User: The target is an ester cyclase from Ktedonobacteraceae.

Target sequence: MSTENTKAIATRLADELFNKGNLGIADELIAPDGIDHNEPAGTDCRQHFKQVATMLRSAFPDLHFAFEDVIAEGDRVAARVTMSGTHQGPGAFFGVPPSGKRFEIQQMRVLRIVDGQMKDSWAVIDMLSWMQQLGAMPQRPTGNGEALLRGR

Starting minibinder: RLRADEEGIRFLRRLLYDYLERGGTSFSAVRDMADFLRRAEEERDDDELDEAFYRRARDFYREIYRR

Model: All structures and outcomes here are computed predictions of the binding interface, not measurements.

User: With the starting binder as the template, what do T25L, S28Y, A34I and Y61I do together?

Model: T25 rests on the target's I125 and M127, S28 hydrogen-bonds to its E39, and A34 and Y61 touch its F94 and L149, respectively. The mutant is a large predicted loss, so the template stays. No reliable binding arrangement emerges. Bulkier side chains at binder positions 25, 28 and 34 may crowd the interface, but no single replacement can be blamed.

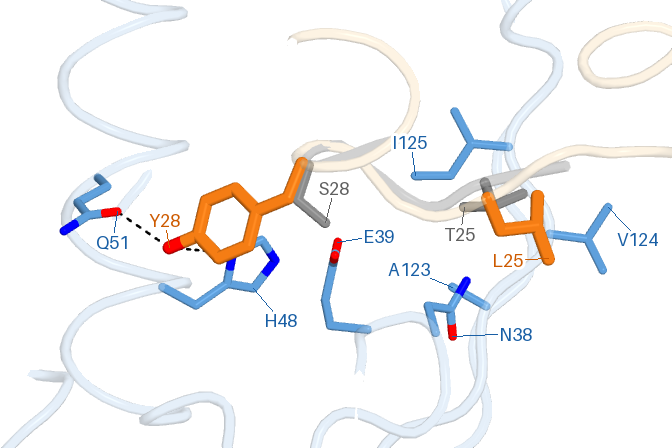
T25L and S28Y near target N38, E39, H48 and I125, with old side chains in gray, new ones in orange and target residues in blue. These views use one predicted model apiece and draw its polar contacts as dashes; the text follows the consensus of the predictions, so the two can differ.

User: What about F27N alone?

Model: In the second helix, F27 nestles among target V52, M55, F94, I125, M127 and W130, while its backbone hydrogen-bonds to target E39. Predicted affinity falls sharply, and the binder cannot be placed with confidence. A small, polar asparagine probably leaves this hydrophobic pocket unfilled, with few partners for its amide.

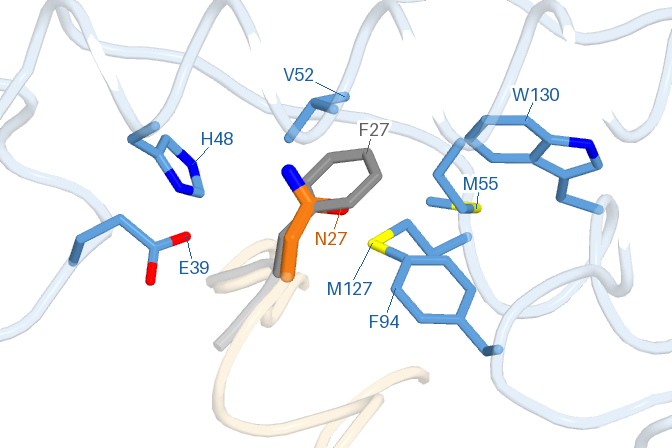
F27N with target V52, M55, F94, M127 and W130.

User: How does F11T with V30Y fare?

Model: F11 lies against target G145 and L149, and V30 against target F94 and M127. The pair is predicted to be highly damaging, leaving the binding geometry uncertain. Threonine offers less nonpolar surface, and a rigid tyrosine may not fit where valine sits. Either could be responsible.

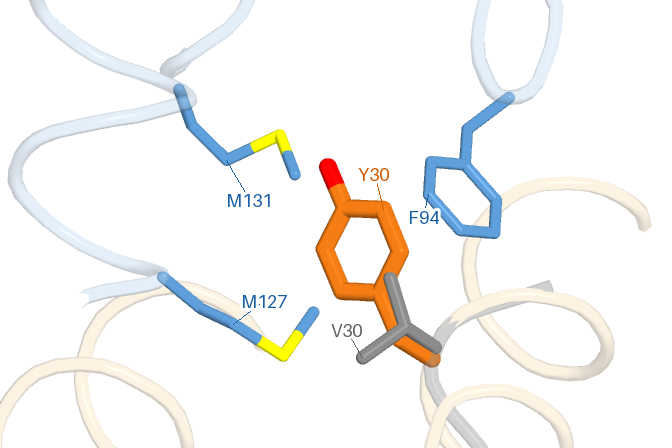
V30Y beside target F94, M127 and M131.

User: And F11W with Y17F?

Model: Both are in the first helix, where F11 meets target G145 and L149, and Y17 meets target L128, M137, R140 and P141. This mutant ranks lower than the template. F17 keeps the tyrosine's neighbors, whereas W11 finds no lasting contact. That suggests a poor fit for tryptophan, although removing the tyrosine hydroxyl could also matter.

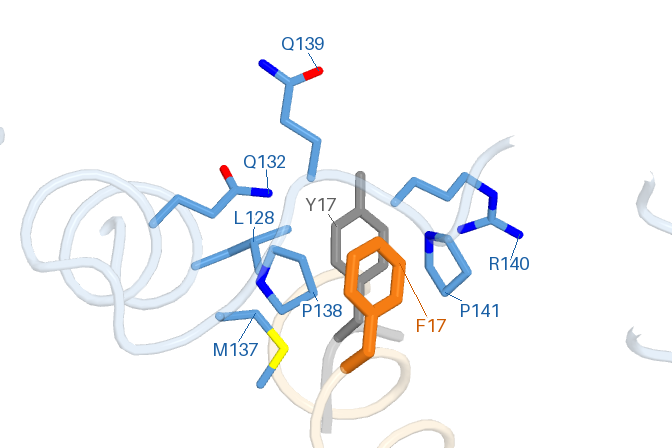
Y17F among target L128, M137, R140 and P141.

User: What happens with F27L, where the ring sits in that hydrophobic pocket?

Model: It is predicted to be deleterious, though less so than asparagine. L27 keeps the backbone bond to target E39 and touches V52 and M127, but no longer reaches M55, F94, I125 or W130. Binder R14 also loses its hydrogen bond to target P141. The pocket seems to need the ring's size and shape as well as its hydrophobicity.

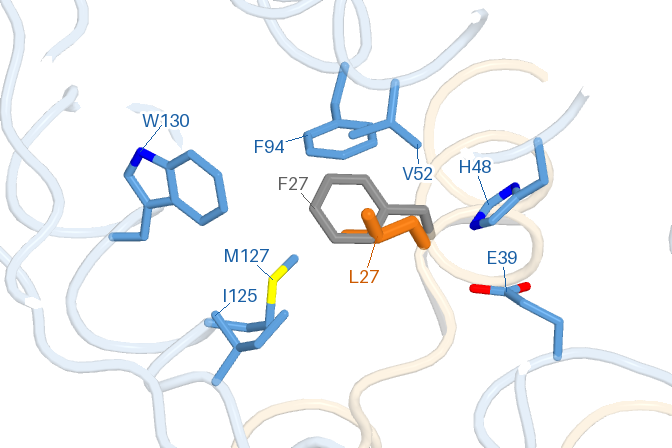
F27L with target V52, F94, I125, M127 and W130.

User: What does V30M do?

Model: V30 is in contact with target F94 and M127. The replacement is predicted to be neutral and is not carried forward. Methionine keeps those partners and extends to target M131. There appears to be room for a flexible nonpolar chain, but the added reach brings no evident benefit.

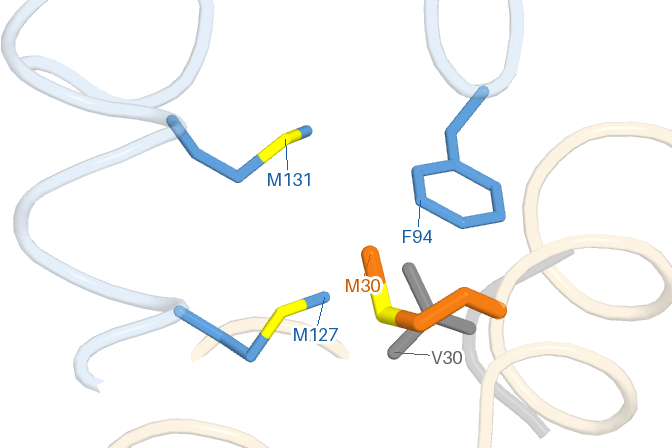
V30M next to target F94, M127 and M131.

User: How about L2F, R14H, S26E and S28V?

Model: L2 has no regular partner. R14 rests on target P141 and bonds to its backbone, near the like-charged R140, while S26 and S28 both hydrogen-bond to target E39. The mutant ranks far lower and yields no trustworthy model of the complex. One plausible cause lies at target E39: valine cannot hydrogen-bond through its side chain, and glutamate brings a repelling charge. The other replacements may contribute.

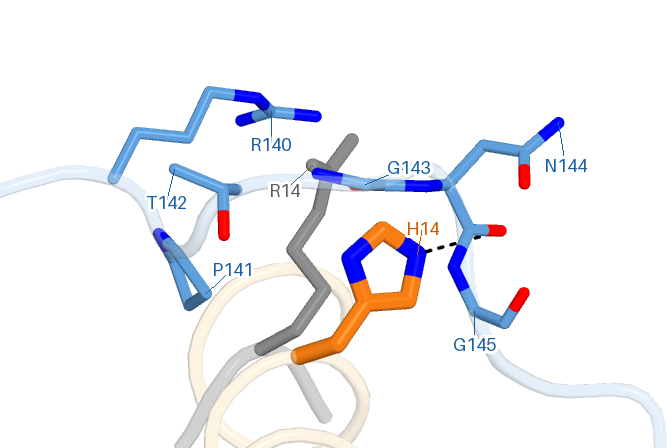
R14H by the target stretch from R140 to G145.

User: What is the effect of A34T?

Model: A34, in the second helix, touches target F94. The result is a predicted gain, and this mutant becomes the template. T34 still touches F94, while binder L20 loses contact with target M127. Threonine may fit the ring a little more snugly, but the contacts do not really explain the improvement.

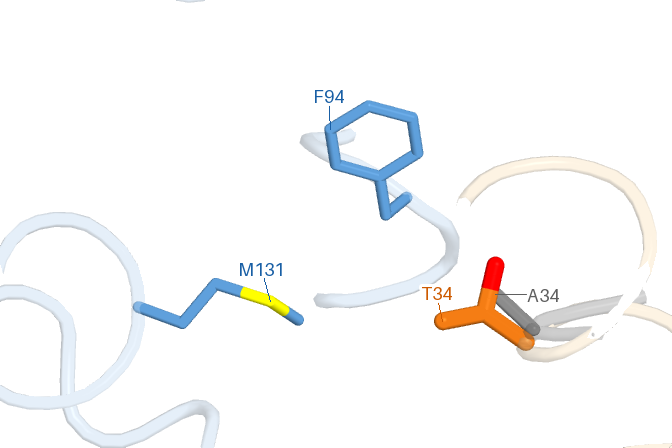
A34T near target F94 and M131.

User: What follows from R10E, R13Y, E21D and E63F?

Model: R10 grazes target P141 and T142, and R13 rests on P141. E21 touches target L128 and forms a salt bridge with R140, while E63 has no stable target contact. Predicted affinity rises, so all four enter the template.

E10 now lies on target P141 and Y13 on target P138. D21 keeps the salt bridge without touching L128, and F63 remains unengaged. Binder Y17 gains a hydrogen bond to the backbone of target P138. Binder L2 packs and pairs backbones with target L148, which binder F11 leaves, and binder R14 is no longer close to target R140. Less positive charge near that arginine may help, as may a ring against proline, but the credit belongs to the set.

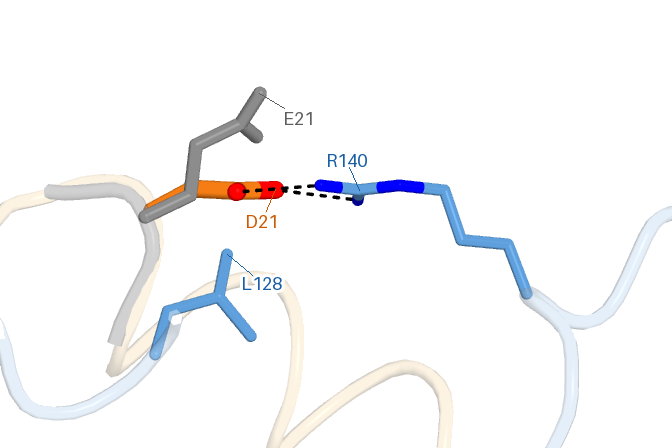
E21D with target L128 and R140.

User: And R31E?

Model: R31 lies along target F94. Reversing its charge is predicted to be deleterious. E31 still touches F94, but distant contacts disappear: binder L2 loses its backbone bond to target L148, and binder Y54 and Y61 leave target L149 and E146. Arginine's long, positive side chain may suit an aromatic ring better, though the distant changes have no obvious cause.

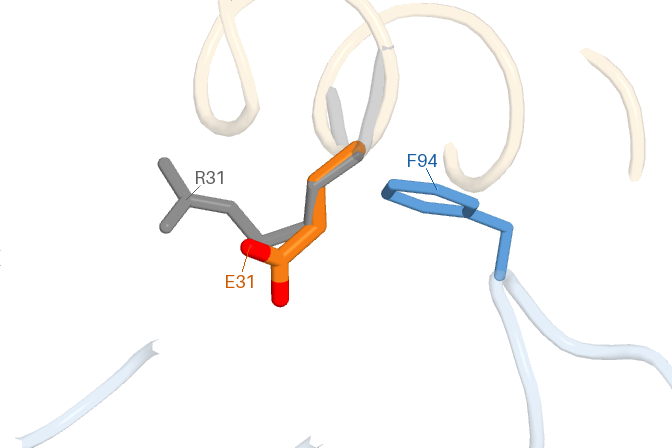
R31E beside target F94.

User: What about R14D with R31Y?

Model: In this template R14 rests on target P141 and bonds to the backbone of T142 and G143, while R31 contacts target F94. The combination is a predicted loss. D14 only brushes target R140 and P141, although Y31 spreads across target M55, F93 and F94. Binder R38 loses its bond to target F94, and binder Y54 leaves target L149. Aspartate may be too short, or the tyrosine may disturb its neighbors.

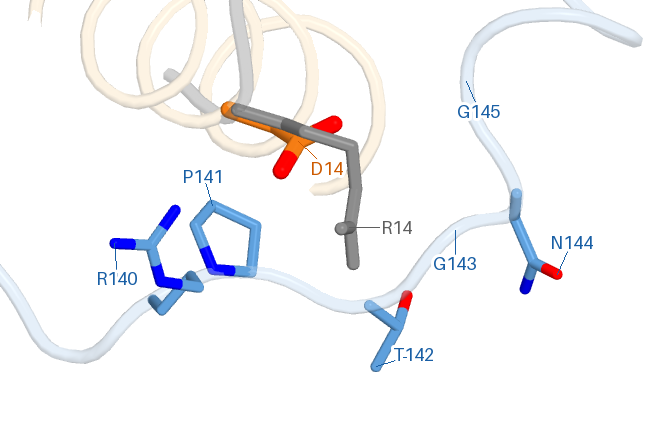
R14D near target R140, P141, T142 and G143.

User: How does R14Q compare, given arginine's contacts with target P141, T142 and G143?

Model: It is predicted to be tolerated, ranking about level with the template, which keeps R14. Glutamine stays on target P141 without the backbone hydrogen bonds. This suggests that covering the proline matters more than those bonds or the positive charge.

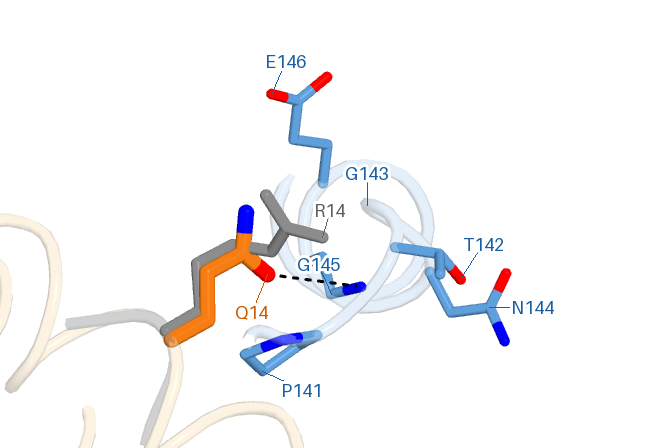
Q14, from the R14Q replacement, with target P141, T142 and G143.

User: What do Y13L, D21T, R38Q and Y61N do?

Model: Y13 sits on target P138, and D21 pairs with target R140. R38 bonds to the backbone of target F94 and A136, and Y61 touches target E146 and L149. Predicted affinity falls steeply.

The binder shifts, bringing L13 against target L148 and L149. T21 touches target L128 but has no salt bridge, Q38 just skims target G95, and N61 has no steady partner. Binder L2 and E10 also lose target L148 and P141. Removing several anchors at once probably lets the binder slide.

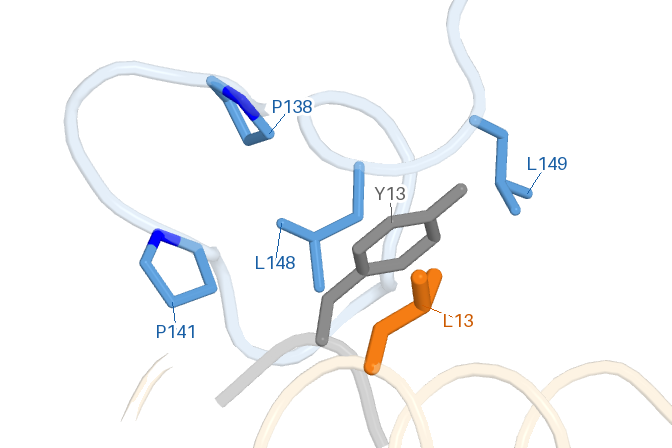
Y13L with target P138, P141, L148 and L149.

User: And L16H with T34V?

Model: L16 contacts target M137, and T34 contacts target F94. The mutant is predicted to be strongly deleterious, with no dependable placement on the target. A polar histidine may be a poor partner for methionine. Valine is close to threonine in shape but lacks its hydroxyl, and its share of the effect is unknown.

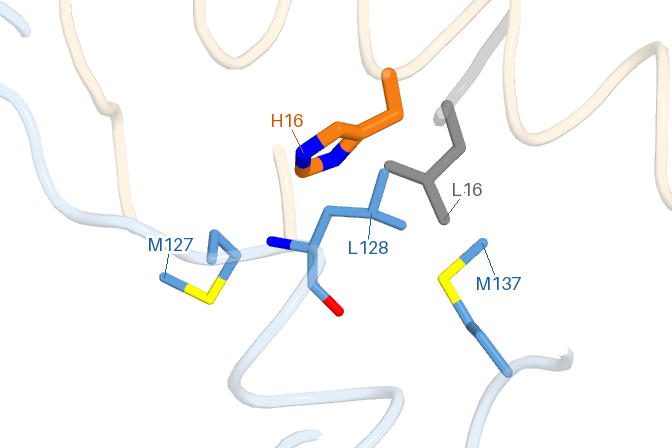
L16H near target M127, L128 and M137.

User: How do E7V and R31V fare?

Model: E7 leans on target L148, and R31 on target F94. Together the replacements give a large predicted loss. V7 loses touch with the target, and V31 trades F94 for target M55 and F93. Binder T25 gains a bond to target N38 and binder F27 reaches target F93, but binder L2 and E10 come away from target L148 and P141. The new contacts apparently cannot offset the loosening around the binder's N-terminal end.

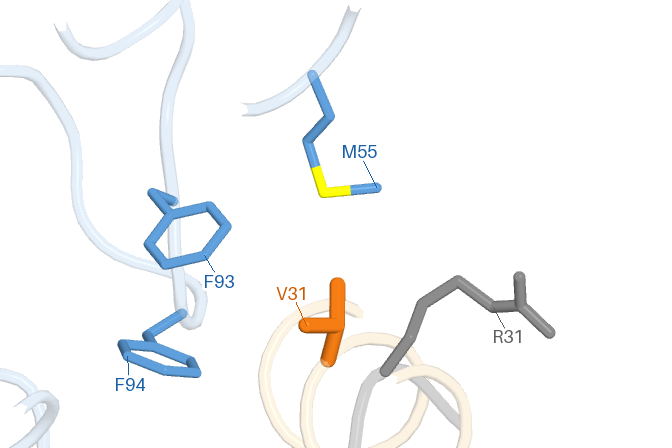
R31V among target M55, F93 and F94.

User: What about S28N with L49F?

Model: S28 hydrogen-bonds to target E39 through both backbone and side chain, while L49, in the third helix, has no consistent target contact. The pair is predicted to be advantageous, and both join the template. N28 keeps the bonds and also packs against E39, whereas F49 stays off the interface. Asparagine is the likelier contributor, but F49 could act through the binder's fold.

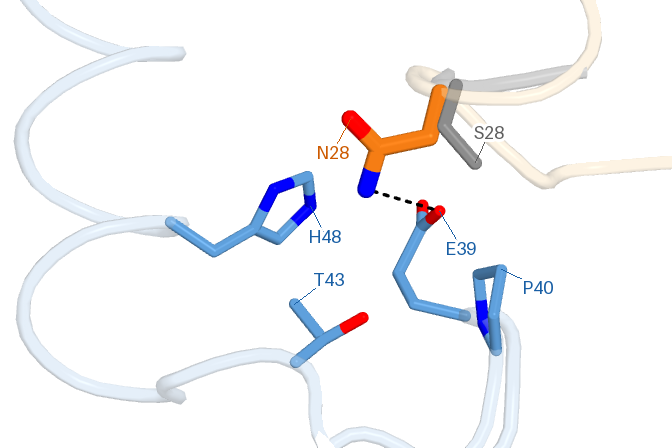
S28N with target E39, P40, T43 and H48.

User: What happens with E10G, L20R, V30A and R38A?

Model: E10 touches target P141, L20 touches target L128 and M137, and V30 meets target F94, M127 and M131. R38 bonds to the backbone of target F94 and rests on G95. This mutant ranks far below the template, and its position on the target is unresolved. Arginine puts a charge on a nonpolar patch, the alanines remove contact surface, and glycine can weaken a helix. Any of these could contribute.

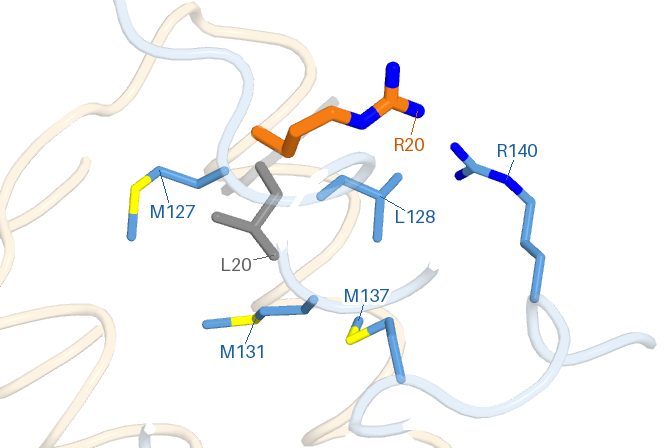
L20R near target L128, M131, M137 and R140.

User: Which design is best overall, and what does this target want?

Model: The best carries R10E, R13Y, E21D, S28N, A34T, L49F and E63F. It ranks far higher than the start, and its interface is predicted with confidence.

Final sequence: RLRADEEGIEFLYRLLYDYLDRGGTSFNAVRDMTDFLRRAEEERDDDEFDEAFYRRARDFYRFIYRR

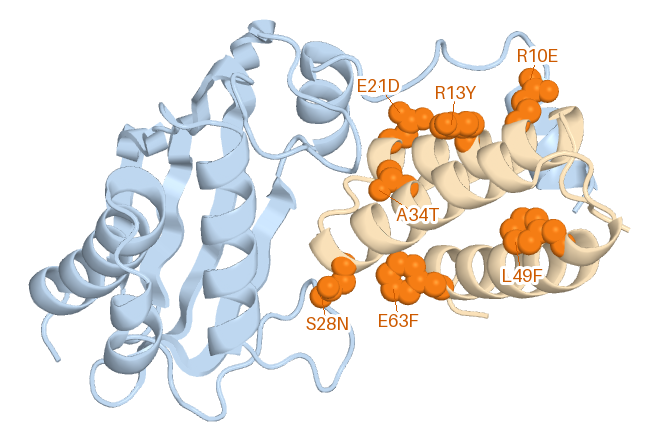
The whole final complex, with the target in pale blue, the binder in pale orange and side chains that differ from the start as orange spheres.

The predictions favor phenylalanine at binder position 27, filling the pocket of target V52, M55, F94, I125, M127 and W130. Around target F94, they favor valine or methionine at binder position 30, arginine at 31 and threonine at 34, with binder R38 bonding to the backbone. Target E39 seems to suit small, uncharged hydrogen-bond donors, as in binder S26 and N28.

On the first helix, the favored design sets L16, Y17 and L20 against the nonpolar patch of target L128 and M137. Binder Y13 covers target P138, arginine or glutamine at 14 covers P141, and an acid at 21 pairs with R140. Most of these preferences rest on combined replacements and are less certain.

The predictions argue most directly against a smaller or polar residue at binder position 27 and glutamate at 31. More tentatively, they disfavor acids facing target E39, polar or charged residues at binder positions 16 and 20, and stripping away several anchoring side chains together.